The target is the iron-only hydrogenase system regulator from an Actinomycetota bacterium, or possibly one domain of it.

Target sequence: MTSKSHLTARALVLASGPDNPAAAEVVSKTLSQFVYELIELQRIDLGGRTIIALLIAHDPAHFEAIRLDLEKMGPETNLDIAILEIED

Starting minibinder sequence: SEREKALSQMRILATLIYPLARYFRENPEFDAAAHRIHRDAVDALDLVVSESGLYEEYEEVDRELAEEERRRAQQ

All structures and effects on binding described here were predicted by computation, and none was measured.

## Variant 1: Tyr23 and Phe24

Changing the binder's Tyr23 to His and Phe24 to Met was predicted to improve binding. Both lay in the first helix, where His23 packed against target Leu84 as the tyrosine had, and neither residue at 24 made steady contact. Elsewhere, binder Leu16 gained a contact with target Leu12, and binder Ile37 with target Ala82, suggesting a subtly better fit. Both changes were kept.

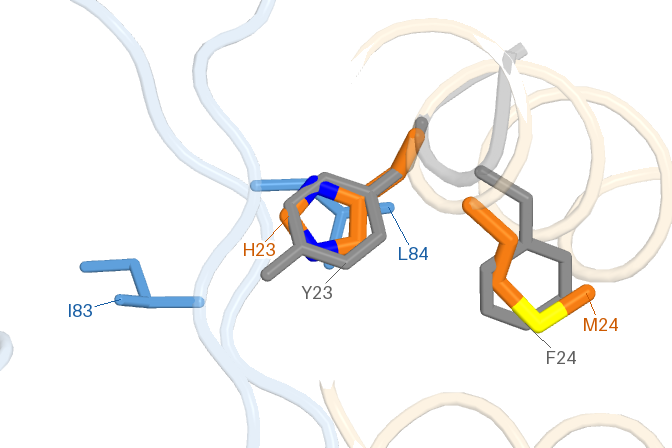
Tyr23 to His and Phe24 to Met near target Ile83 and Leu84, with old side chains in gray, new ones in orange and target residues in blue. Here and below, any dashes link polar atoms that lie close in one sampled model; a bond that most other predictions lack is treated as absent in the text.

## Variant 2: Pro19 and Ala41

Pro19 to Ala, with Ala41 to His, was predicted to strengthen binding further. In the second helix, His41 packed on target Ile51, which alanine had only grazed, while binder Asp40 left Ile51 and lay close to the like-charged target Asp80. Ala19, like proline, scarcely reached target Leu12 and Leu84, but alanine suits a helix better. Either change could have helped, and this variant became the best design so far.

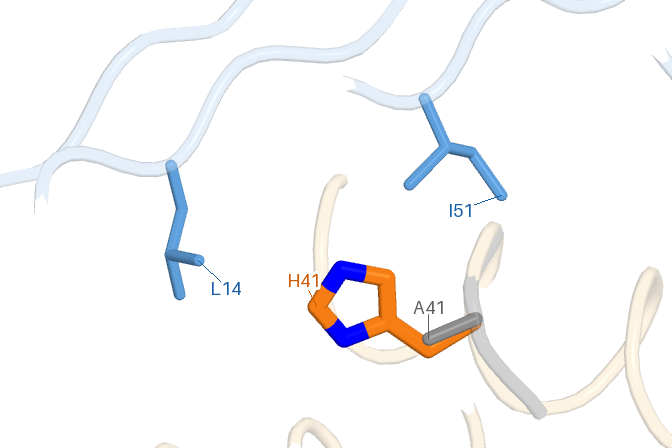
Ala41 to His, with target Leu14 and Ile51.

## Variant 3: Leu16 and Asp40

Leu16 to Ala and Asp40 to Leu were together predicted to weaken binding greatly, and no reliable pose emerged. Leu16 had packed on target Ala53, while Asp40 had formed a hydrogen bond with target Ser16 and a salt bridge with target Arg49. Alanine offers less nonpolar surface and leucine can make neither polar interaction, so both changes were plausible causes. Neither was kept.

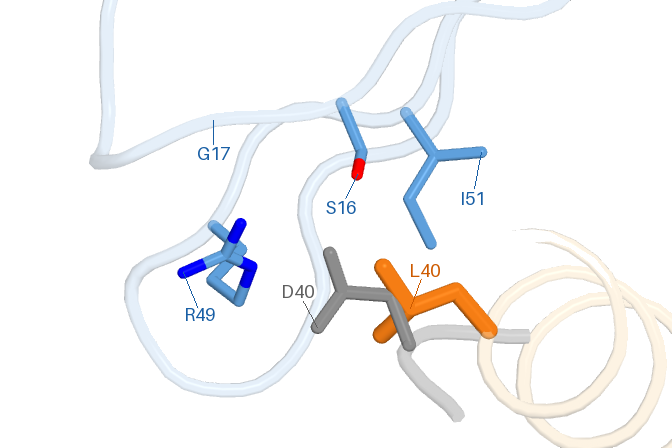
Asp40 to Leu, with target Ser16, Gly17, Arg49 and Ile51.

## Variant 4: Ala19 and Ala33

A large loss of binding was predicted for Ala19 to Asn with Ala33 to Ile, and the pair was discarded. Asn19 pressed on target Leu12, and Ile33 retained alanine's contact with target Asp80. A polar amide against leucine and a bulky hydrocarbon against a carboxylate may both have been poor matches.

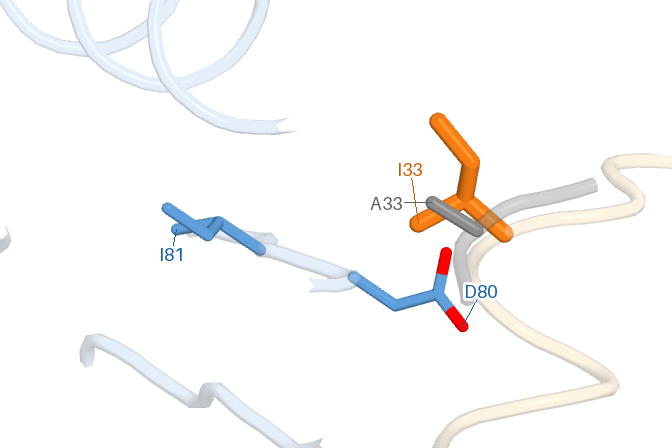
Ala33 to Ile, with target Asp80 and Ile81.

## Variant 5: Asp31 and Ala44

Changing Asp31 to Thr and Ala44 to Val was predicted to impair binding severely. Thr31, in a loop, brushed target Glu71, where aspartate had made no steady contact. Val44, in the second helix, packed on target Leu46, Arg49 and Ile51, whereas alanine had only skimmed the two nonpolar residues. The added contacts did not explain the loss, and both changes were dropped.

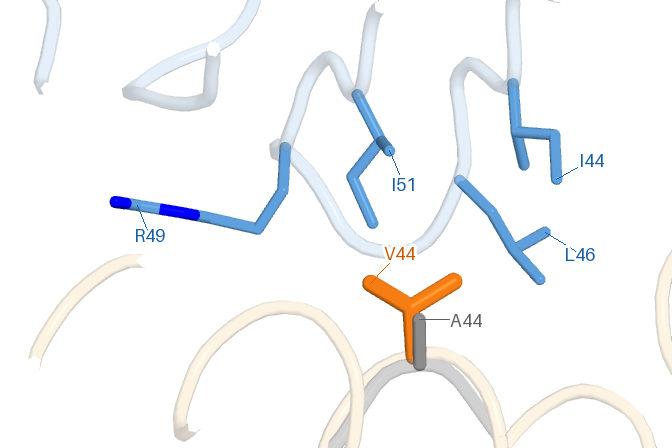
Ala44 to Val, with target Ile44, Leu46, Arg49 and Ile51.

## Variant 6: Leu20 and Ala44

Leu20 to Thr with Ala44 to Val left predicted binding about the same. The shorter Thr20 largely withdrew from target Leu14 and Leu84, while Val44 again packed on target Leu46, Arg49 and Ile51. Binder Val48 gained packing on target Leu46, and binder Ala33 lost target Asp80. Gains and losses may have balanced, and the best design so far stood.

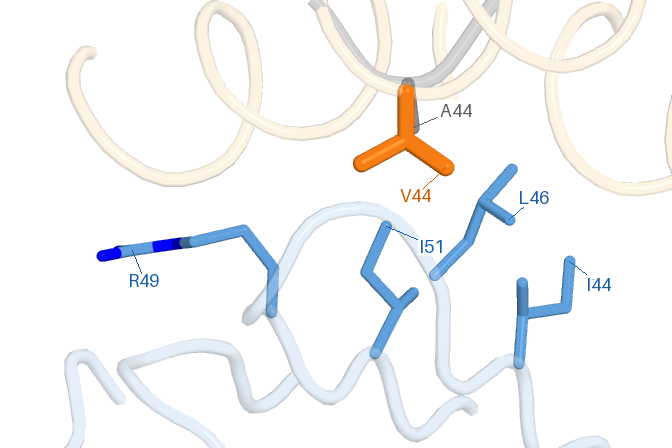
Ala44 to Val beside target Leu46, Arg49 and Ile51.

## Variant 7: Leu16 and Ala19

Binding was predicted to weaken sharply with Leu16 to Met and Ala19 to Lys, so neither was retained. Met16 packed on target Leu12 and Leu14 in place of Ala53, and Lys19 also lay against target Leu12. Losing leucine's branched shape, or bringing a charge to this nonpolar patch, may have been responsible.

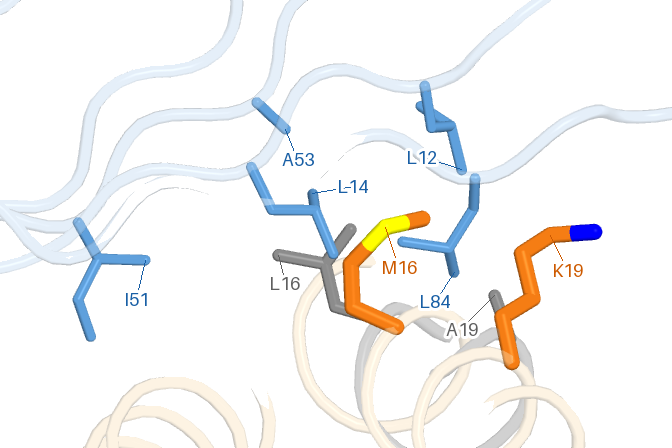
Leu16 to Met and Ala19 to Lys, with target Leu12, Leu14, Ile51, Ala53 and Leu84.

## Variant 8: Arg39 and Glu60

Arg39 to Gln and Glu60 to Ala had little predicted effect on binding and were not adopted. These positions, in the second and third helices, made no steady contact with the target before or after, consistent with their charges mattering little to recognition.

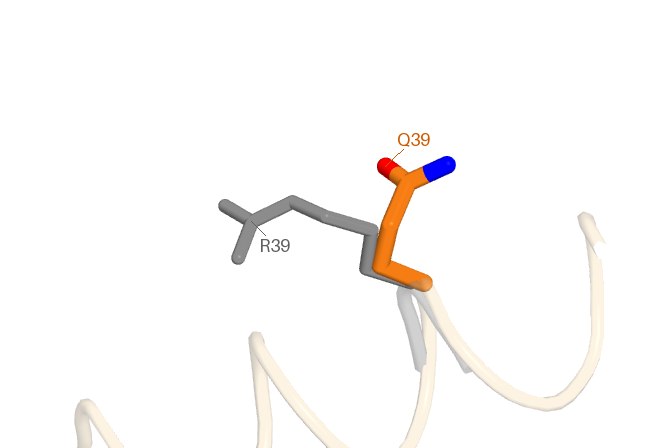
Arg39 to Gln, with no target residue near enough to be drawn.

## Variant 9: Ala44 and Glu67

Ala44 to Val, paired with Glu67 to Ala, was predicted to impair binding and was set aside. Position 67, in the third helix, stayed clear of the target. Val44 added its packing on target Leu46, Arg49 and Ile51, while binder Ala33 lost target Asp80. Valine was the likelier cause, perhaps by nudging the second helix, although it was not tested alone.

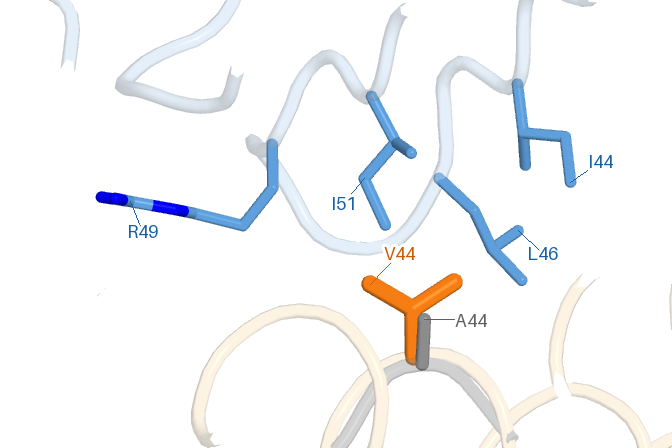
Ala44 to Val among target Ile44, Leu46, Arg49 and Ile51.

## Variant 10: Ile12 and Leu47

Predicted binding was essentially unchanged by Ile12 to Val and Leu47 to Ile. Val12 preserved the packing on target Gln42 and Ile44 despite being smaller. Ile47 only grazed target Leu46 and Gly47, whereas leucine had packed on Leu46. These conservative changes appeared to be tolerated but were not carried forward.

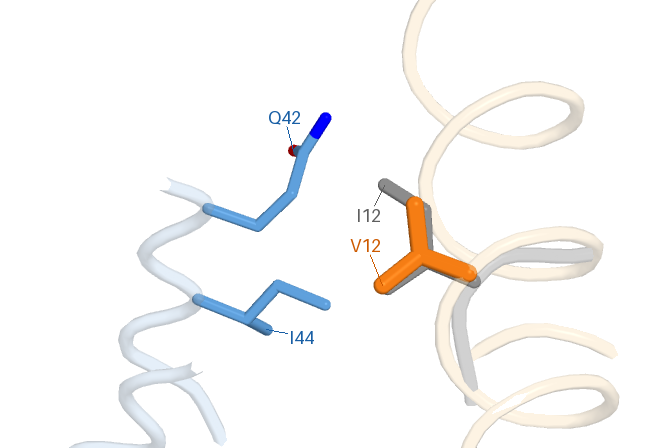
Ile12 to Val, with target Gln42 and Ile44.

## Variant 11: Gln9 and His23

Gln9 to Trp with His23 to Gly was predicted to weaken binding drastically, leaving no dependable pose, and was rejected. In the first helix, Gln9 had packed on target Ile44 and His23 on target Leu84. Tryptophan may have been too large, while glycine removes the side chain and tends to destabilize helices.

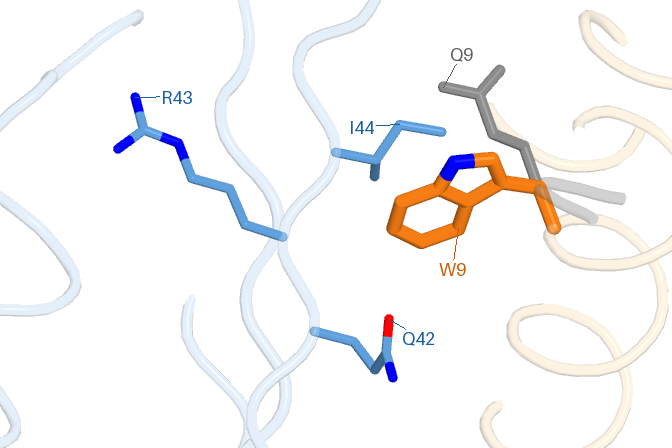
Gln9 to Trp, with target Gln42, Arg43 and Ile44.

## Variant 12: Ala44 and Leu47

Combining Ala44 to Val with Leu47 to Asp was predicted to impair binding heavily. Val44 packed on target Leu46 and Ile51, but Asp47 hardly reached Leu46, and binder Ala33 lost target Asp80. Replacing a hydrophobic partner of Leu46 with a short, charged one probably contributed. Both changes were abandoned.

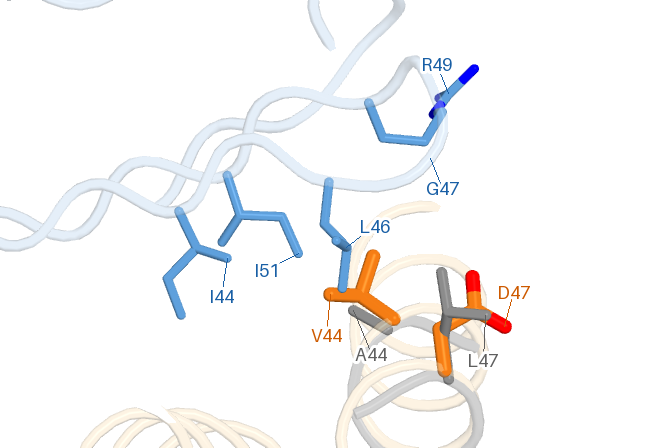
Ala44 to Val and Leu47 to Asp, with target Leu46, Gly47, Arg49 and Ile51.

## Variant 13: Leu20 and Asp40

Leu20 to Glu and Asp40 to Ser made little difference to predicted binding and were not kept. Glu20 still packed on target Leu14 and Leu84, presumably through its methylene groups. Ser40 kept the hydrogen bond to target Ser16 but gave up both the salt bridge with target Arg49 and the like-charge approach to target Asp80, losses that may have offset each other. Binder Ala33 and Ile37 also lost their contacts with target Asp80 and Ala82, respectively.

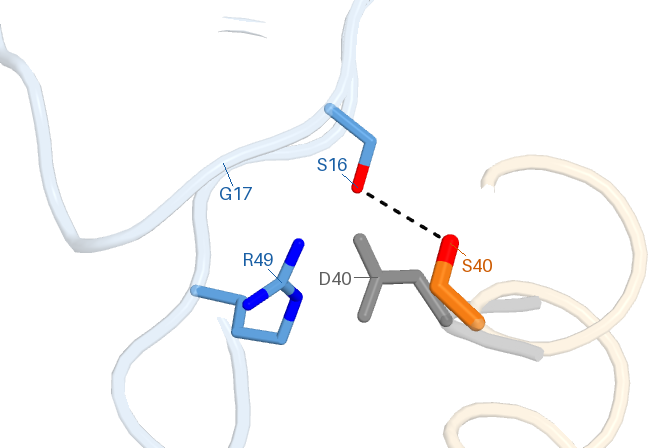
Asp40 to Ser, with target Ser16, Gly17 and Arg49.

## Variant 14: Leu13 and Ala19

Weaker binding was predicted for Leu13 to Phe with Ala19 to Val, and neither was adopted. Phe13 extended leucine's contact with target Ile44 to Gln42 and Ala53, and Val19 packed on target Leu12 and Leu84. Binder Ser8 and Gln9 gained hydrogen bonds to target Glu40 and Gln42, respectively. However, binder Gln9, Leu16 and Ile37 lost their respective contacts with target Ile44, Ala53 and Ala82, suggesting that the added bulk shifted the binder into a poorer fit.

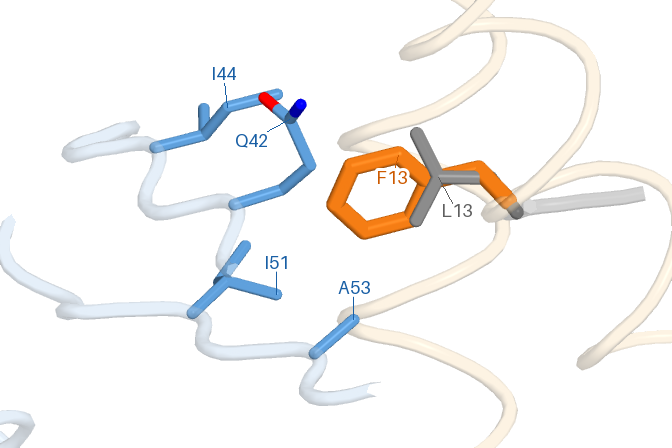
Leu13 to Phe, with the old binder laid onto the new pose, beside target Gln42, Ile44, Ile51 and Ala53.

## Variant 15: Ala33 and Arg72

With Ala33 to Pro and Arg72 to Thr, predicted binding held about level, and the best design so far remained. Pro33 still packed on target Asp80, probably because proline is compact and fits near the start of a helix. Thr72, in the third helix, gave up only a marginal contact with target Glu87.

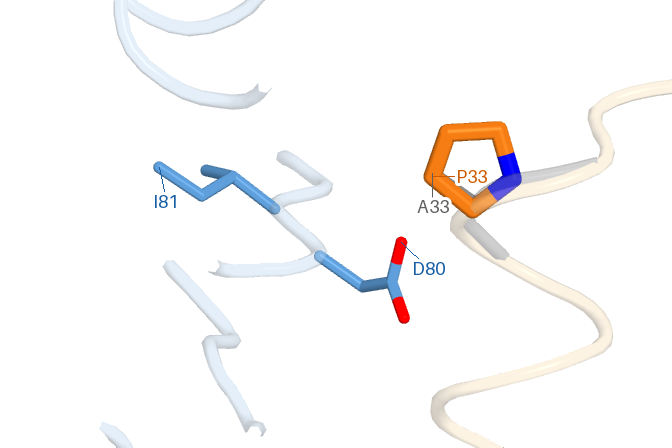
Ala33 to Pro, with target Asp80 and Ile81.

## Variant 16: Ile37 and Leu47

Ile37 to Tyr and Leu47 to Thr were predicted to weaken binding greatly, with no credible pose, and were discarded. Ile37 had nestled among target Leu14, Asp80, Ile81 and Ala82, a space that may not admit a large aromatic ring. Threonine would also offer target Leu46 less nonpolar surface than leucine had.

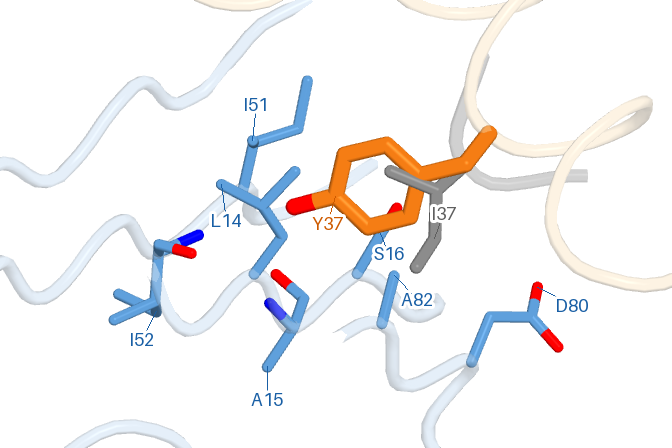
Ile37 to Tyr, with target residues including Leu14, Ser16, Ile51, Asp80 and Ala82.

## Variant 17: Ala44 and Val48

Ala44 to Val with Val48 to Ala was predicted to impair binding, and the pair was dropped. Position 48 only brushed target Leu46 with either side chain. Val44 again packed on target Leu46, Arg49 and Ile51, while binder Ala33 lost target Asp80. Shrinking a neighbor thus did not turn valine's extra contacts into a benefit.

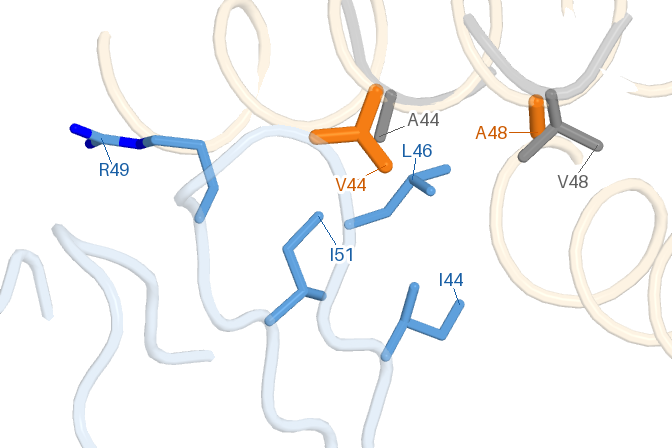
Ala44 to Val and Val48 to Ala, with target Ile44, Leu46, Arg49 and Ile51.

## Variant 18: Leu16 and Leu20

Changing Leu16 to Met and Leu20 to Ala was predicted to weaken binding severely and gave no trustworthy pose. The leucines had covered target Ala53, Leu14 and Leu84. Because position 20 had tolerated threonine and glutamate, while every variant altering Leu16 fared badly, methionine was the stronger suspect, though alanine may simply have been too small. Neither was kept.

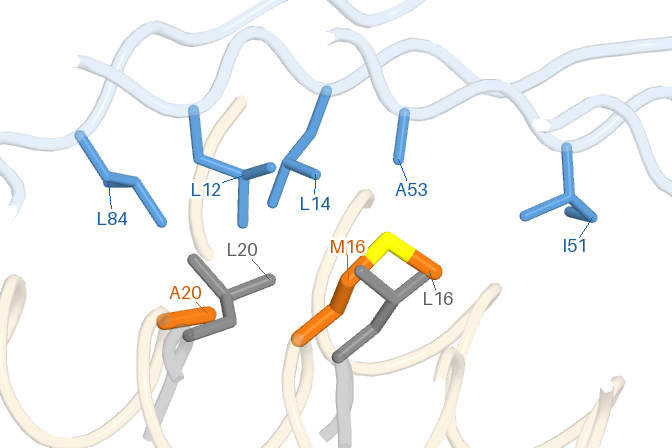
Leu16 to Met and Leu20 to Ala, with target Leu12, Leu14, Ile51, Ala53 and Leu84.

## Variant 19: Gln9 and Asp40

Gln9 to Ile with Asp40 to Asn was predicted to impair binding greatly and, with no reliable pose, was rejected. Asparagine cannot form the salt bridge with target Arg49, but neither could the tolerated serine, so lost charge alone seemed an insufficient explanation. The amide may have suited target Ser16 poorly, or branched isoleucine may have fitted badly where Gln9 had met target Ile44.

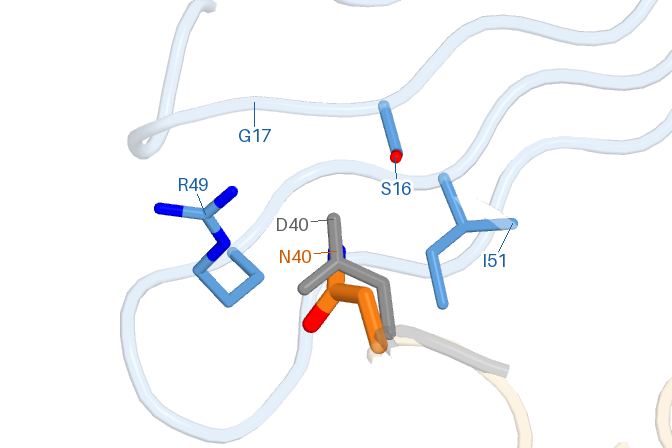
Asp40 to Asn, with the variant laid onto the earlier design's pose, beside target Ser16, Gly17, Arg49 and Ile51.

## What the target wants from a binder

The best design overall was variant 2, carrying Pro19 to Ala, Tyr23 to His, Phe24 to Met and Ala41 to His. It was predicted to bind more strongly than the starting design, with a confidently modelled interface.

Final sequence: SEREKALSQMRILATLIYALARHMRENPEFDAAAHRIHRDHVDALDLVVSESGLYEEYEEVDRELAEEERRRAQQ

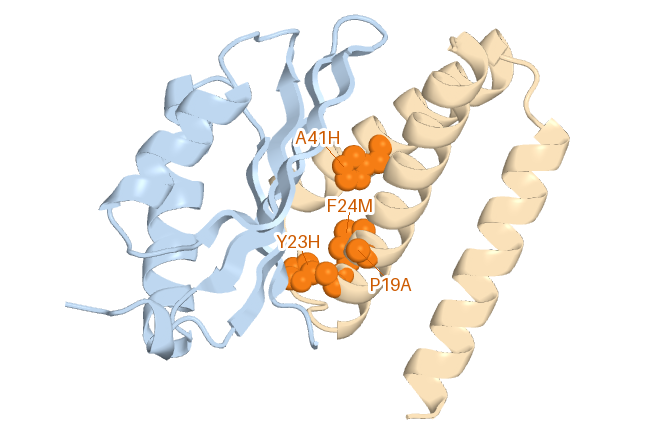
The final complex, with the target in pale blue, the binder in pale orange and side chains that differ from the start as orange spheres.

The predictions favored two helices lying across the target's largely nonpolar strands, though paired changes left each position's role an inference. In the binder's first helix, they favored Gln9, Leu13 and isoleucine or valine at 12 against target Ile44, leucine at 16 against target Ala53, and a small residue at 19. Leu20 and His23 covered target Leu84, with position 20 accepting some polar replacements.

In the second helix, they favored a compact residue at 33 and the Arg36 salt bridge, both at target Asp80, with isoleucine at 37 against target Leu14 and Ala82. Position 40 suited aspartate or serine, each hydrogen bonding to target Ser16. His41 covered target Ile51, and leucine or isoleucine suited position 47 near target Leu46.

The predictions argued against replacing Gln9 or Leu16, adding bulk at 13, 19 or 37, and placing polar residues at 47. Valine at 44 added contacts but never appeared in an improved variant, a sign that fit mattered more here than additional contact.